# Varying an Antibody Fv Against an Antibiotic Biosynthesis Monooxygenase

The target, an antibiotic biosynthesis monooxygenase from Gammaproteobacteria: MSVYYLSARIRATDTQRLDETRRKLAELATVTRKEPACHLFSAFEDSQRSGDFILWECWEGKAGLEAHHAYRHTREYLAQELTEVVEITELTALLRKEL

The starting binder, an Fv of heavy-chain (HC) and light-chain (LC) variable domains: VH: EVQLVESGGGLVQPGGSLRLSCAASGFTMSDYRMNWVRQAPGKGLEWVGEIRGKHHKGTTHYAESVKGRFTISRDDSKNSLYLQMNSLKTEDTAVYYCARYKLFWYAAEDPDANKMPWGQGTTVTVSS VL: DIVMTQTPLSLSVTPGQPASISCKSSQSVNYYVSISFLNWVLQKPGQSPQRLIYEASNRDSGVPDRFSGSGSGTDFTLKISRVEAEDVGVYYCMQSLKGFTFGQGTKLEIK

Modelled complex:
């Protein structure tokens, strides 16, 4: 199964709930890393733009990402609408020795 | 049972104003995006705008054709949605529907969360 | 702005025969590359609209299994395997990723 890399810029929808958003996103990342098809799920906050986050992701194919969006923990997070997607970038690894 | 009931339609002259209401029952409106959709006589469905739920502090978005003239609001304590229509034009003549929407849902939150109920509509006629 | 284009705009179908409606969007309606926020809505004569299909291929509760949706990104299809008299009405595709945008509608008639 080929690996599928992407990054996402996401943005907090409510700056008055930013601390809650940080916690919930960190919780999502912790649970997501346990998914069988997840190779990488790391969340970062943009140090120059508070409330913007970057997700770095690697999945067992696009099917792995589809499975991620079907899990209850993911849909629970998304239903809260704490963040919205700004940009998705699909990526190709430059070092092909990676998984 | 989940229901949406629109009211407040009527006959109004061009340049006039009218306020529509949508009463929601059988669900907690604050968890949902609420939408206005209209249909001119003999025409297709046209989105008017949305108002988001409590997690977005009621942020609104509008179709370009109504921006600056129409205002969507909600009163979650009364489970009610409103559409204030100002500077009405003859092309605003339509049946106006309210519709519930949730972009992401899961059954444990609300077994009926994935449903998209529509009201029966209220008719607005703008003519001299 | 997203534009939704349906073909055909009108269908006349013998009962028991299949029907197919195409919907194309001017931009991808995928969330995150994986979930297509594409809906199919039916308006029967004299009635309010009702959603049949959400996320491109999922039937709403109570929708008969003769209705099926498929597609991703920009190209979507609604199929009715065996048209019945109660299926008469106007079918709209609707993107729901950024507000709502409706296609022009496809009028389905019997005969």
């Amino acid at each position: 199964m080929s690996v599928y890399y992407l990054s996402a810029r996401i943005r907090a929808t409510d700056t008055q709930r930013l601390d809650e958003t940080r916690r919930k996103l960190a919780e999502l990342a912790t649970v997501t890393r346990k998914e069988p098809a997840c190779h990488l799920f790391s969340a970062f906050e943009d140090s120059q733009r508070s409330g913007d986050f970057i997700l770095w992701e690697c999945w067992e194919g696009k099917a792995g990402l589809e499975a991620h969006h079907a899990y209850r923990h993911t849909r629970e997070y998304l239903a809260q609408e704490l963040t919205e997607v700004v940009e998705i970038t699909e990526l190709t690894a430059l070092l092909r020795k990676e998984l | 049972e989940v229901q949406l009931v629109e009211s407040g339609g009527g006959l109004v002259q061009p340049g006039g104003s009218l306020r529509l209401s949508c009463a929601a029952s059988g669900f907690t409106m604050s968890d949902y995006r609420m939408n206005w959709v209209r249909q001119a006589p003999g025409k297709g469905l046209e989105w008017v705008g949305e108002i988001r739920g409590k997690h977005h502090k009621g942020t609104t978005h509008y179709a370009e054709s109504v921006k600056g003239r129409f205002t969507i609001s909600r009163d979650d304590s009364k489970n009610s949605l409103y559409l204030q229509m100002n500077s009405l034009k003859t092309e605003d003549t339509a049946v106006y529907y309210c519709a519930r929407y949730k972009l992401f849902w899961y059954a444990a939150e609300d077994p009926d969360a994935n449903k998209m109920p529509w009201g029966q509509g209220t008719t607005v006629t703008v003519s001299s | 702005d997203i534009v939704m284009t349906q073909t055909p705009l009108s269908l006349s179908v013998t009962p028991g025969q299949p029907a197919s409606i195409s919907c194309k969007s001017s931009q991808s309606v995928n969330y995150y590359v994986s979930i297509s926020f594409l809906n199919w809505v039916l308006q029967k004569p004299g009635q309010s609209p009702q959603r049949l299909i959400y996320e491109a291929s999922n039937r709403d509760s109570g929708v008969p299994d003769r209705f099926s949706g498929s597609g991703s990104g920009t190209d979507f299809t609604l199929k009715i395997s065996r048209v019945e008299a109660e299926d008469v009405g106007v079918y709209y595709c609707m993107q729901s990723l950024k507000g709502f945008t409706f296609g022009q509608g496809t009028k389905l008639e019997i005969k």

Binder residues are marked HC or LC and numbered sequentially along each chain, not by an antibody convention. Every structure and binding change here is a computational prediction, unconfirmed by measurement.

The site spans target strands, helices and loops. LC CDR1 meets hydrophobic strand residues, including Ala8, Val85 and Ile88, along with Glu57 and the helical Leu65, Glu66 and His69. HC CDR3 lies along the helical stretch from Arg75 to Ala79, while HC CDR1 and CDR2 face the acidic Asp14, Glu81 and Glu84.

Each mutant is built on the current lead, the best design so far, and compared with it.

## 1. LC Y31H

Once LC Y31H is introduced, the Fv is predicted to become a far weaker binder. LC Tyr31 rests against target Leu78 and Val85, a hydrophobic surface that the smaller, more polar histidine may cover poorly. The mutant cannot be placed reliably on the target, so its contacts are unknown. The starting design remains the current lead.

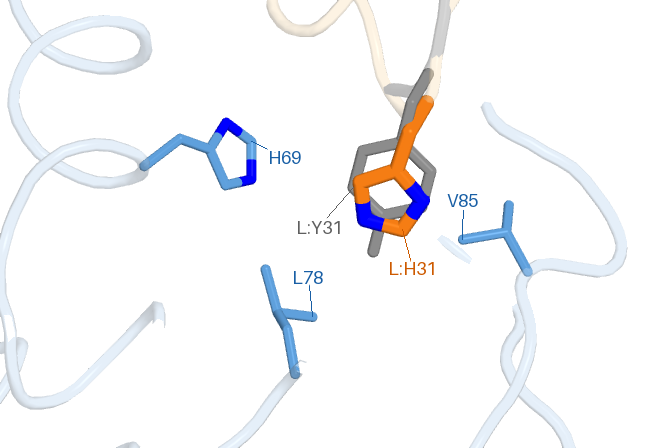
LC Y31H near target His69, Leu78 and Val85, with the old side chain gray, the new one orange and target residues blue. These views use one predicted model apiece and draw its polar contacts as dashes; the text counts only contacts that most of the models share.

## 2. LC S34H

If LC S34H is applied, predicted binding stays about flat. LC Ser34 touches target Glu66 and hydrogen-bonds to His69. Histidine keeps both interactions and adds packing against Leu65 and His69. LC Val33 also reaches target Leu65, while HC Tyr106 loses target Arg75. The exchange brings no clear benefit, and serine stays.

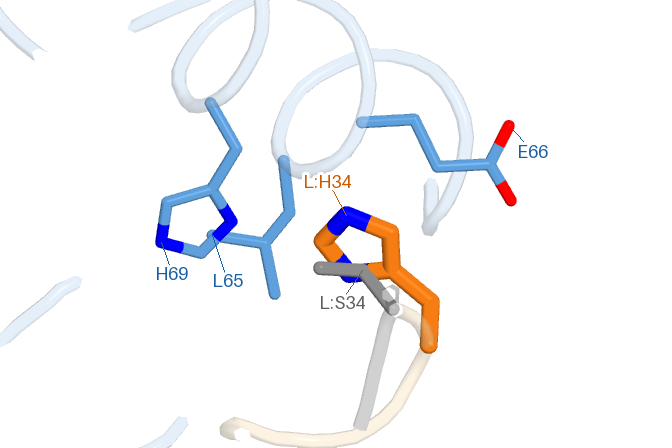
LC S34H with target Leu65, Glu66 and His69.

## 3. LC Y32K

With LC Y32K, computed binding deteriorates versus the current lead. LC Tyr32 nestles among target Leu6, Ala8, Leu65, His69, Val85 and Ile88 and hydrogen-bonds to Glu57. Lysine could in principle pair with that glutamate, but it probably replaces the ring poorly in such hydrophobic surroundings. No dependable bound structure emerges.

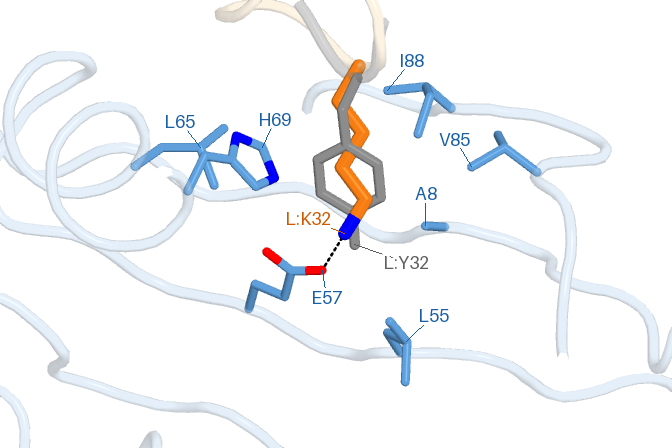
LC Y32K with target Ala8, Leu55, Glu57, Leu65, His69, Val85 and Ile88.

## 4. LC Y31E

The binder bearing LC Y31E is predicted to underperform the current lead. Its placement is uncertain, but a carboxylate is plausibly a poor substitute for the aromatic ring lying against target Leu78 and Val85.

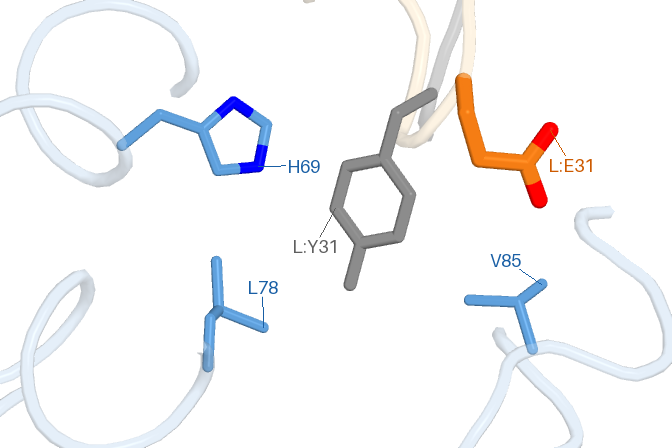
LC Y31E with target His69, Leu78 and Val85.

## 5. LC Y32T

The LC Y32T mutant's predicted affinity sinks below that of the current lead. Threonine retains a hydroxyl, but is probably too short to fill the tyrosine's pocket or reach target Glu57. The modelled complex is too uncertain to check this.

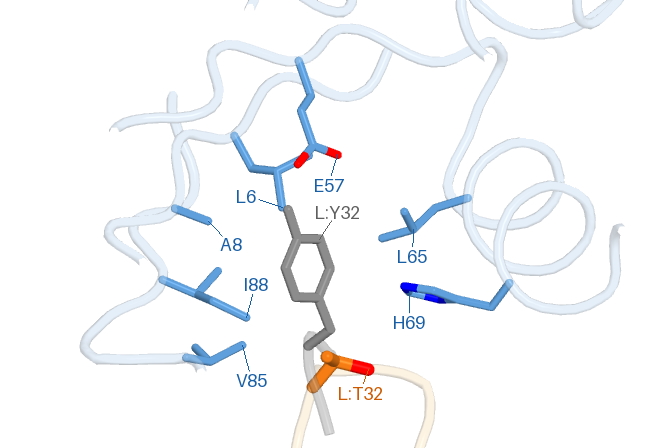
LC Y32T with target Leu6, Ala8, Glu57, Leu65, His69, Val85 and Ile88.

## 6. HC H56Y/K57N

Once HC H56Y/K57N is introduced, the Fv is expected to bind about as tightly as before. HC Tyr56 lies against target Thr13 and Glu81, as histidine does, and still hydrogen-bonds to Glu81. HC Asn57 gives up the lysine's salt bridge to target Asp14 and finds no lasting partner. Elsewhere, LC Val33 picks up target Leu65. Either the bridge contributes little or the changes offset each other, and neither mutation is kept.

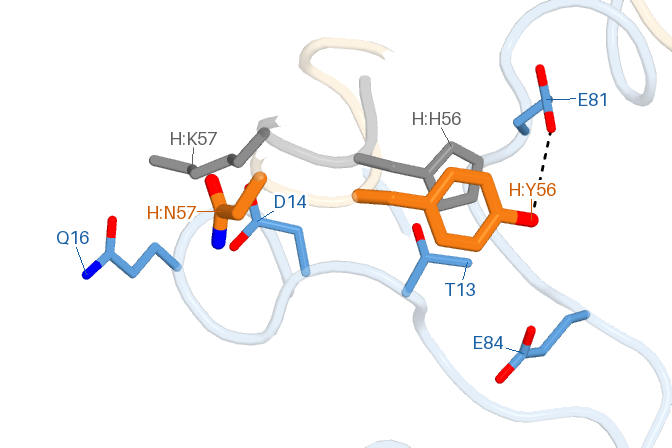
HC H56Y/K57N with target Thr13, Asp14, Gln16, Glu81 and Glu84.

## 7. LC I35S

If LC I35S is applied, predicted binding goes down. LC Ile35 leans on target His69, and the small, polar serine would offer that ring less surface. This is an inference, since the mutant has no well-defined binding mode.

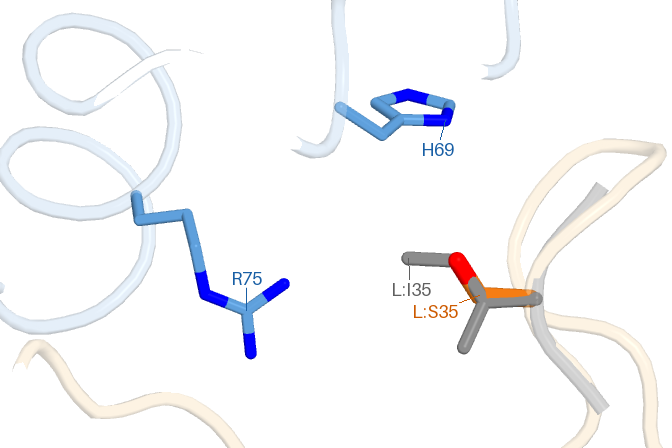
LC I35S with target His69 and Arg75.

## 8. LC Y32F

With LC Y32F, computed binding deteriorates sharply. Phenylalanine lacks only the tyrosine hydroxyl, which points to the hydrogen bond with target Glu57 as important. Covering a carboxylate without giving it a partner is generally costly, though there is no trustworthy mutant structure to show that happening here.

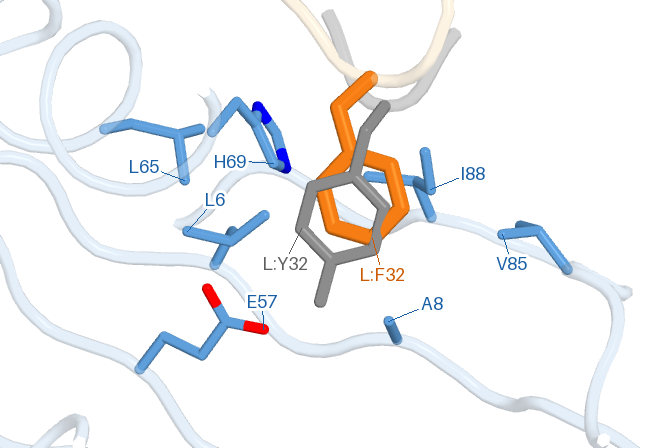
LC Y32F with target Leu6, Ala8, Glu57, Leu65, His69, Val85 and Ile88.

## 9. LC Y32I

The binder bearing LC Y32I underperforms the current lead in the predictions, and its position on the target is unresolved. Isoleucine supplies neither a ring nor a partner for target Glu57, so hydrophobicity alone seems insufficient. The contacts do not explain why it costs less than phenylalanine.

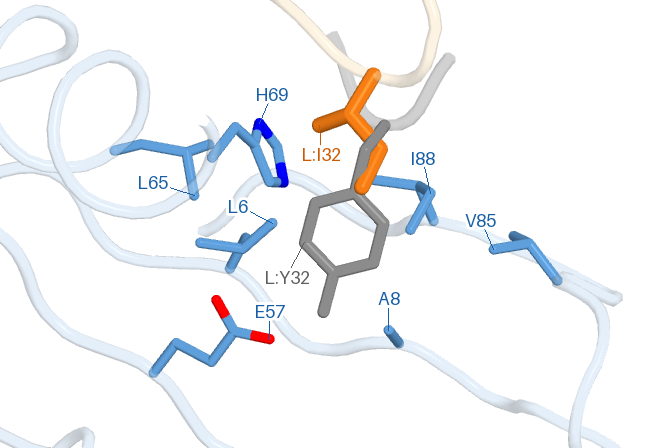
LC Y32I with target Leu6, Ala8, Glu57, Leu65, His69, Val85 and Ile88.

## 10. LC Y32F/S34R

The LC Y32F/S34R mutant's predicted affinity sinks far below that of the current lead. The pair replaces the hydrogen-bond partners of target Glu57 and His69 and yields no reliable complex. LC Y32F is already very damaging alone, so arginine evidently fails to rescue it, but its own effect cannot be separated.

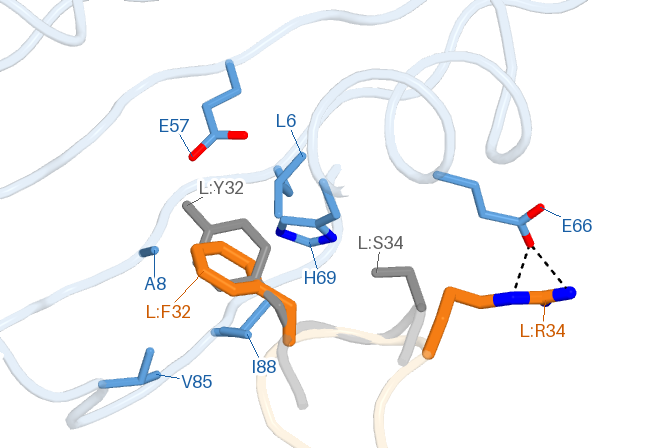
LC Y32F/S34R with target Leu6, Ala8, Glu57, Glu66, His69, Val85 and Ile88.

## 11. HC K57E

Once HC K57E is introduced, the modelled Fv is neither clearly tighter nor clearly weaker. The salt bridge to target Asp14 gives way to neighboring negative charges, while LC Tyr31 gains contact with target His69. Together with mutant 6, this suggests that the bridge matters little, perhaps because water screens charges at this loop. The current lead keeps its lysine.

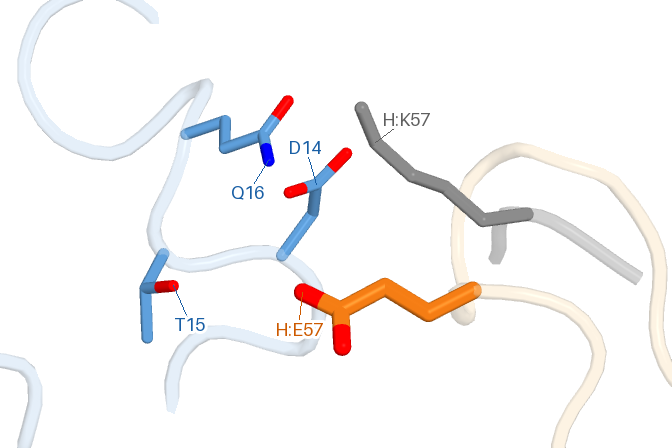
HC K57E with target Asp14, Thr15 and Gln16.

## 12. HC Y106V

If HC Y106V is applied, predicted binding goes up. HC Tyr106 lies against target Arg75 and Glu76. Valine keeps both and also meets Arg72, although LC Val33 loses target Tyr4. A compact, branched side chain may sit more easily against the aliphatic stems of these charged helix residues. This mutant becomes the current lead.

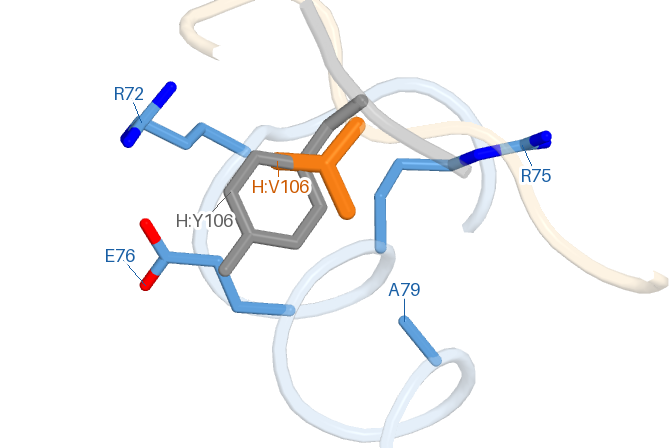
HC Y106V with target Arg72, Arg75, Glu76 and Ala79.

## 13. LC S34T

With LC S34T, computed binding improves greatly over the current lead. Threonine preserves serine's contact with target Glu66 and hydrogen bond to His69, and adds packing against Leu65. Next door, LC Val33 gains target Lys62 and Leu65, while LC Tyr32 releases Leu65.

Histidine in mutant 2 also reaches Leu65, without benefit, so that contact alone is not the explanation. Threonine's small, branched shape may steady the loop while keeping the hydroxyl in place. The current lead now carries HC Y106V and LC S34T.

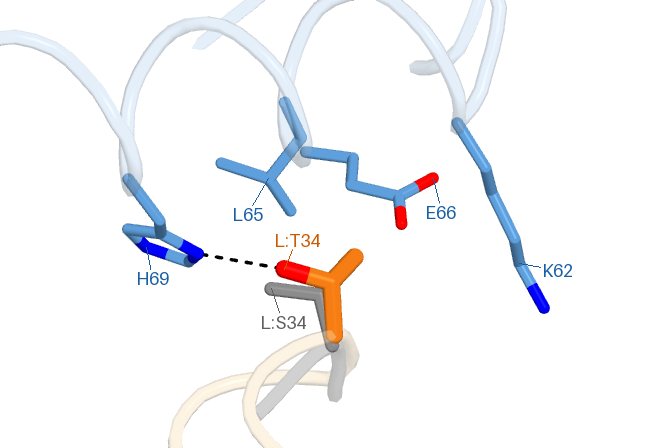
LC S34T with target Lys62, Leu65, Glu66 and His69.

## 14. LC Y32F/V33L

The binder bearing LC Y32F/V33L is predicted to underperform the current lead by a wide margin. LC Phe32 occupies the tyrosine's pocket but has no hydrogen bond to target Glu57. LC Leu33 retains valine's contact with target Leu65, reaches Tyr4, Ile88 and Glu90, and meets Lys62 through a backbone hydrogen bond. HC Val106 and LC Thr34 gain packing too.

The leucine's effect is not isolated, but the result agrees with mutant 8: extra packing apparently cannot make up for the missing hydroxyl.

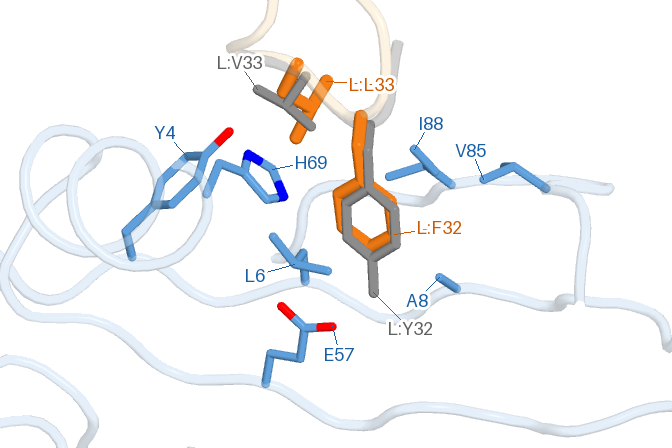
LC Y32F/V33L with target Tyr4, Leu6, Ala8, Glu57, His69, Val85 and Ile88.

## 15. HC H56R/A107P

The HC H56R/A107P mutant's predicted affinity rises above that of the current lead. HC Arg56 keeps histidine's packing against target Thr13 and Glu81 and forms salt bridges with Glu81 and Glu84. Where HC Ala107 has no persistent contact, proline rests on target Arg72 and Arg75 and makes a backbone hydrogen bond to Arg72. HC Phe104 gains target Glu81, and HC His55 loses its hydrogen bond to target Arg17.

Arginine suits the acidic patch and proline may stiffen HC CDR3, but neither can be credited alone. Both are carried forward.

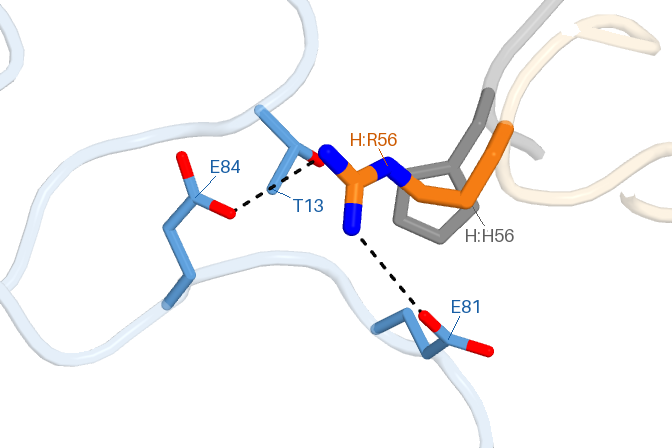
HC H56R with target Thr13, Glu81 and Glu84.

## 16. LC T34D

Once LC T34D is introduced, the Fv is predicted to become a much weaker binder. Aspartate still hydrogen-bonds to target His69, but both it and LC Val33 lose target Leu65, and it puts a negative charge against Glu66. LC Tyr31 loses its hydrogen bond to the target Val85 backbone, although it and LC Tyr32 gain some packing. Charge repulsion and a poorer fit against the helix are likely causes.

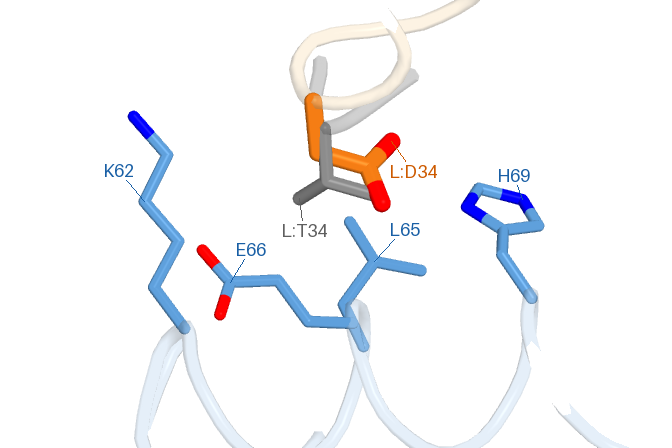
LC T34D with target Lys62, Leu65, Glu66 and His69.

## 17. LC Y31H

If LC Y31H is applied to the current lead, predicted binding goes down. In this background, LC Tyr31 touches target Val85 and hydrogen-bonds to its backbone. Histidine keeps the packing but loses the bond, probably because it is shorter. The direction matches mutant 1, though the penalty is smaller.

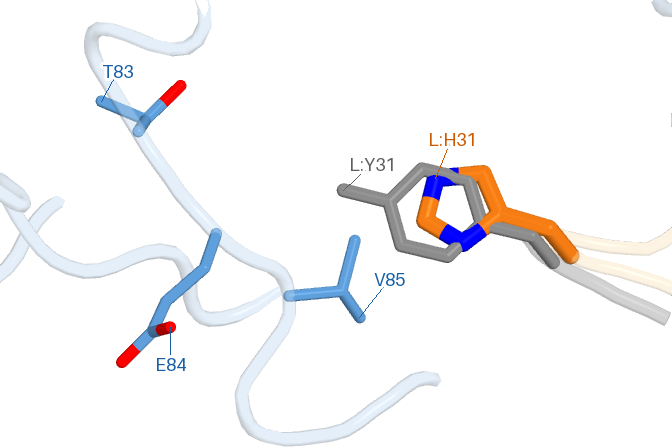
LC Y31H with target Thr83, Glu84 and Val85.

## 18. LC Y32R/T34G

With LC Y32R/T34G, computed binding deteriorates steeply. LC Arg32 forms a salt bridge with target Glu57 and retains His69 and Ile88, but loses Ala8 and Val85. LC Gly34 only grazes target Glu66, giving up threonine's Leu65 packing and His69 hydrogen bond. The LC Val33 backbone now bonds to His69, while LC Tyr31 loses its bond to Val85. The two mutations cannot be separated, but pairing with Glu57 seems insufficient when so much packing disappears.

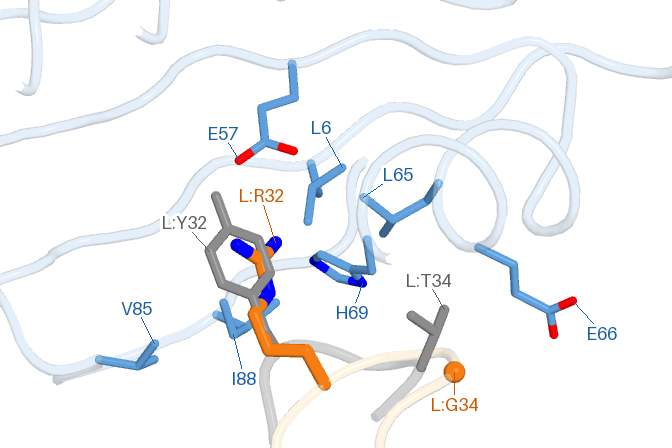
LC Y32R/T34G with target Leu6, Glu57, Leu65, Glu66, His69, Val85 and Ile88.

## The resulting design

The best design overall is mutant 15, which combines HC H56R/Y106V/A107P with LC S34T and is predicted to bind far better than the start.

Its sequence: VH: EVQLVESGGGLVQPGGSLRLSCAASGFTMSDYRMNWVRQAPGKGLEWVGEIRGKHRKGTTHYAESVKGRFTISRDDSKNSLYLQMNSLKTEDTAVYYCARYKLFWVPAEDPDANKMPWGQGTTVTVSS VL: DIVMTQTPLSLSVTPGQPASISCKSSQSVNYYVTISFLNWVLQKPGQSPQRLIYEASNRDSGVPDRFSGSGSGTDFTLKISRVEAEDVGVYYCMQSLKGFTFGQGTKLEIK

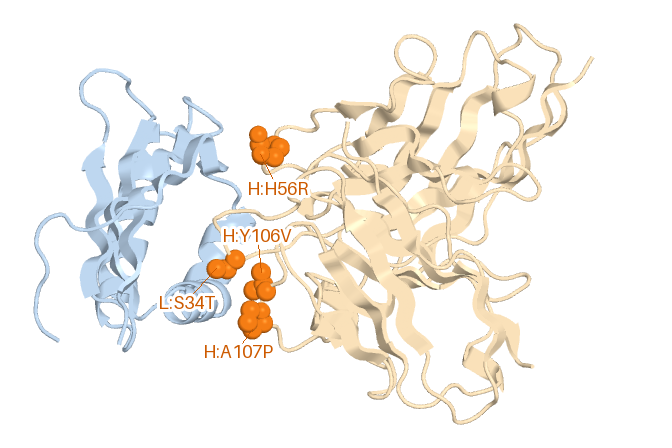
The whole final complex, with the target pale blue, the binder pale orange and the side chains that differ from the start as orange spheres.

## What this target wants from a binder

The predictions favor a closely fitted LC CDR1. LC Tyr32 combines a ring for the hydrophobic pocket with a hydroxyl for target Glu57, and every mutant lacking it fares worse. At LC position 31, tyrosine against target Val85 is preferred to histidine or glutamate. LC position 34 does best with threonine, which touches target Leu65 while hydrogen-bonding to His69, and LC position 35 prefers hydrophobic isoleucine to serine.

On the heavy chain, the predictions favor compact valine over tyrosine at position 106, although it has no steady target contact in the final model. They also favor, as a pair, HC Arg56 facing target Glu81 and Glu84 and HC Pro107 against Arg72 and Arg75. HC position 57 tolerates even charge reversal. HC Arg33, His55, Phe104 and Trp105 and LC Glu55 also contact the target, but their preferences are untested.

The predictions argue against removing the LC Tyr32 hydroxyl, placing an acid beside target Glu66, or trading the aromatic and hydrophobic side chains of LC CDR1 for smaller polar or charged ones. Added contacts do not by themselves ensure better predicted binding, especially when a well-placed hydrogen bond is lost.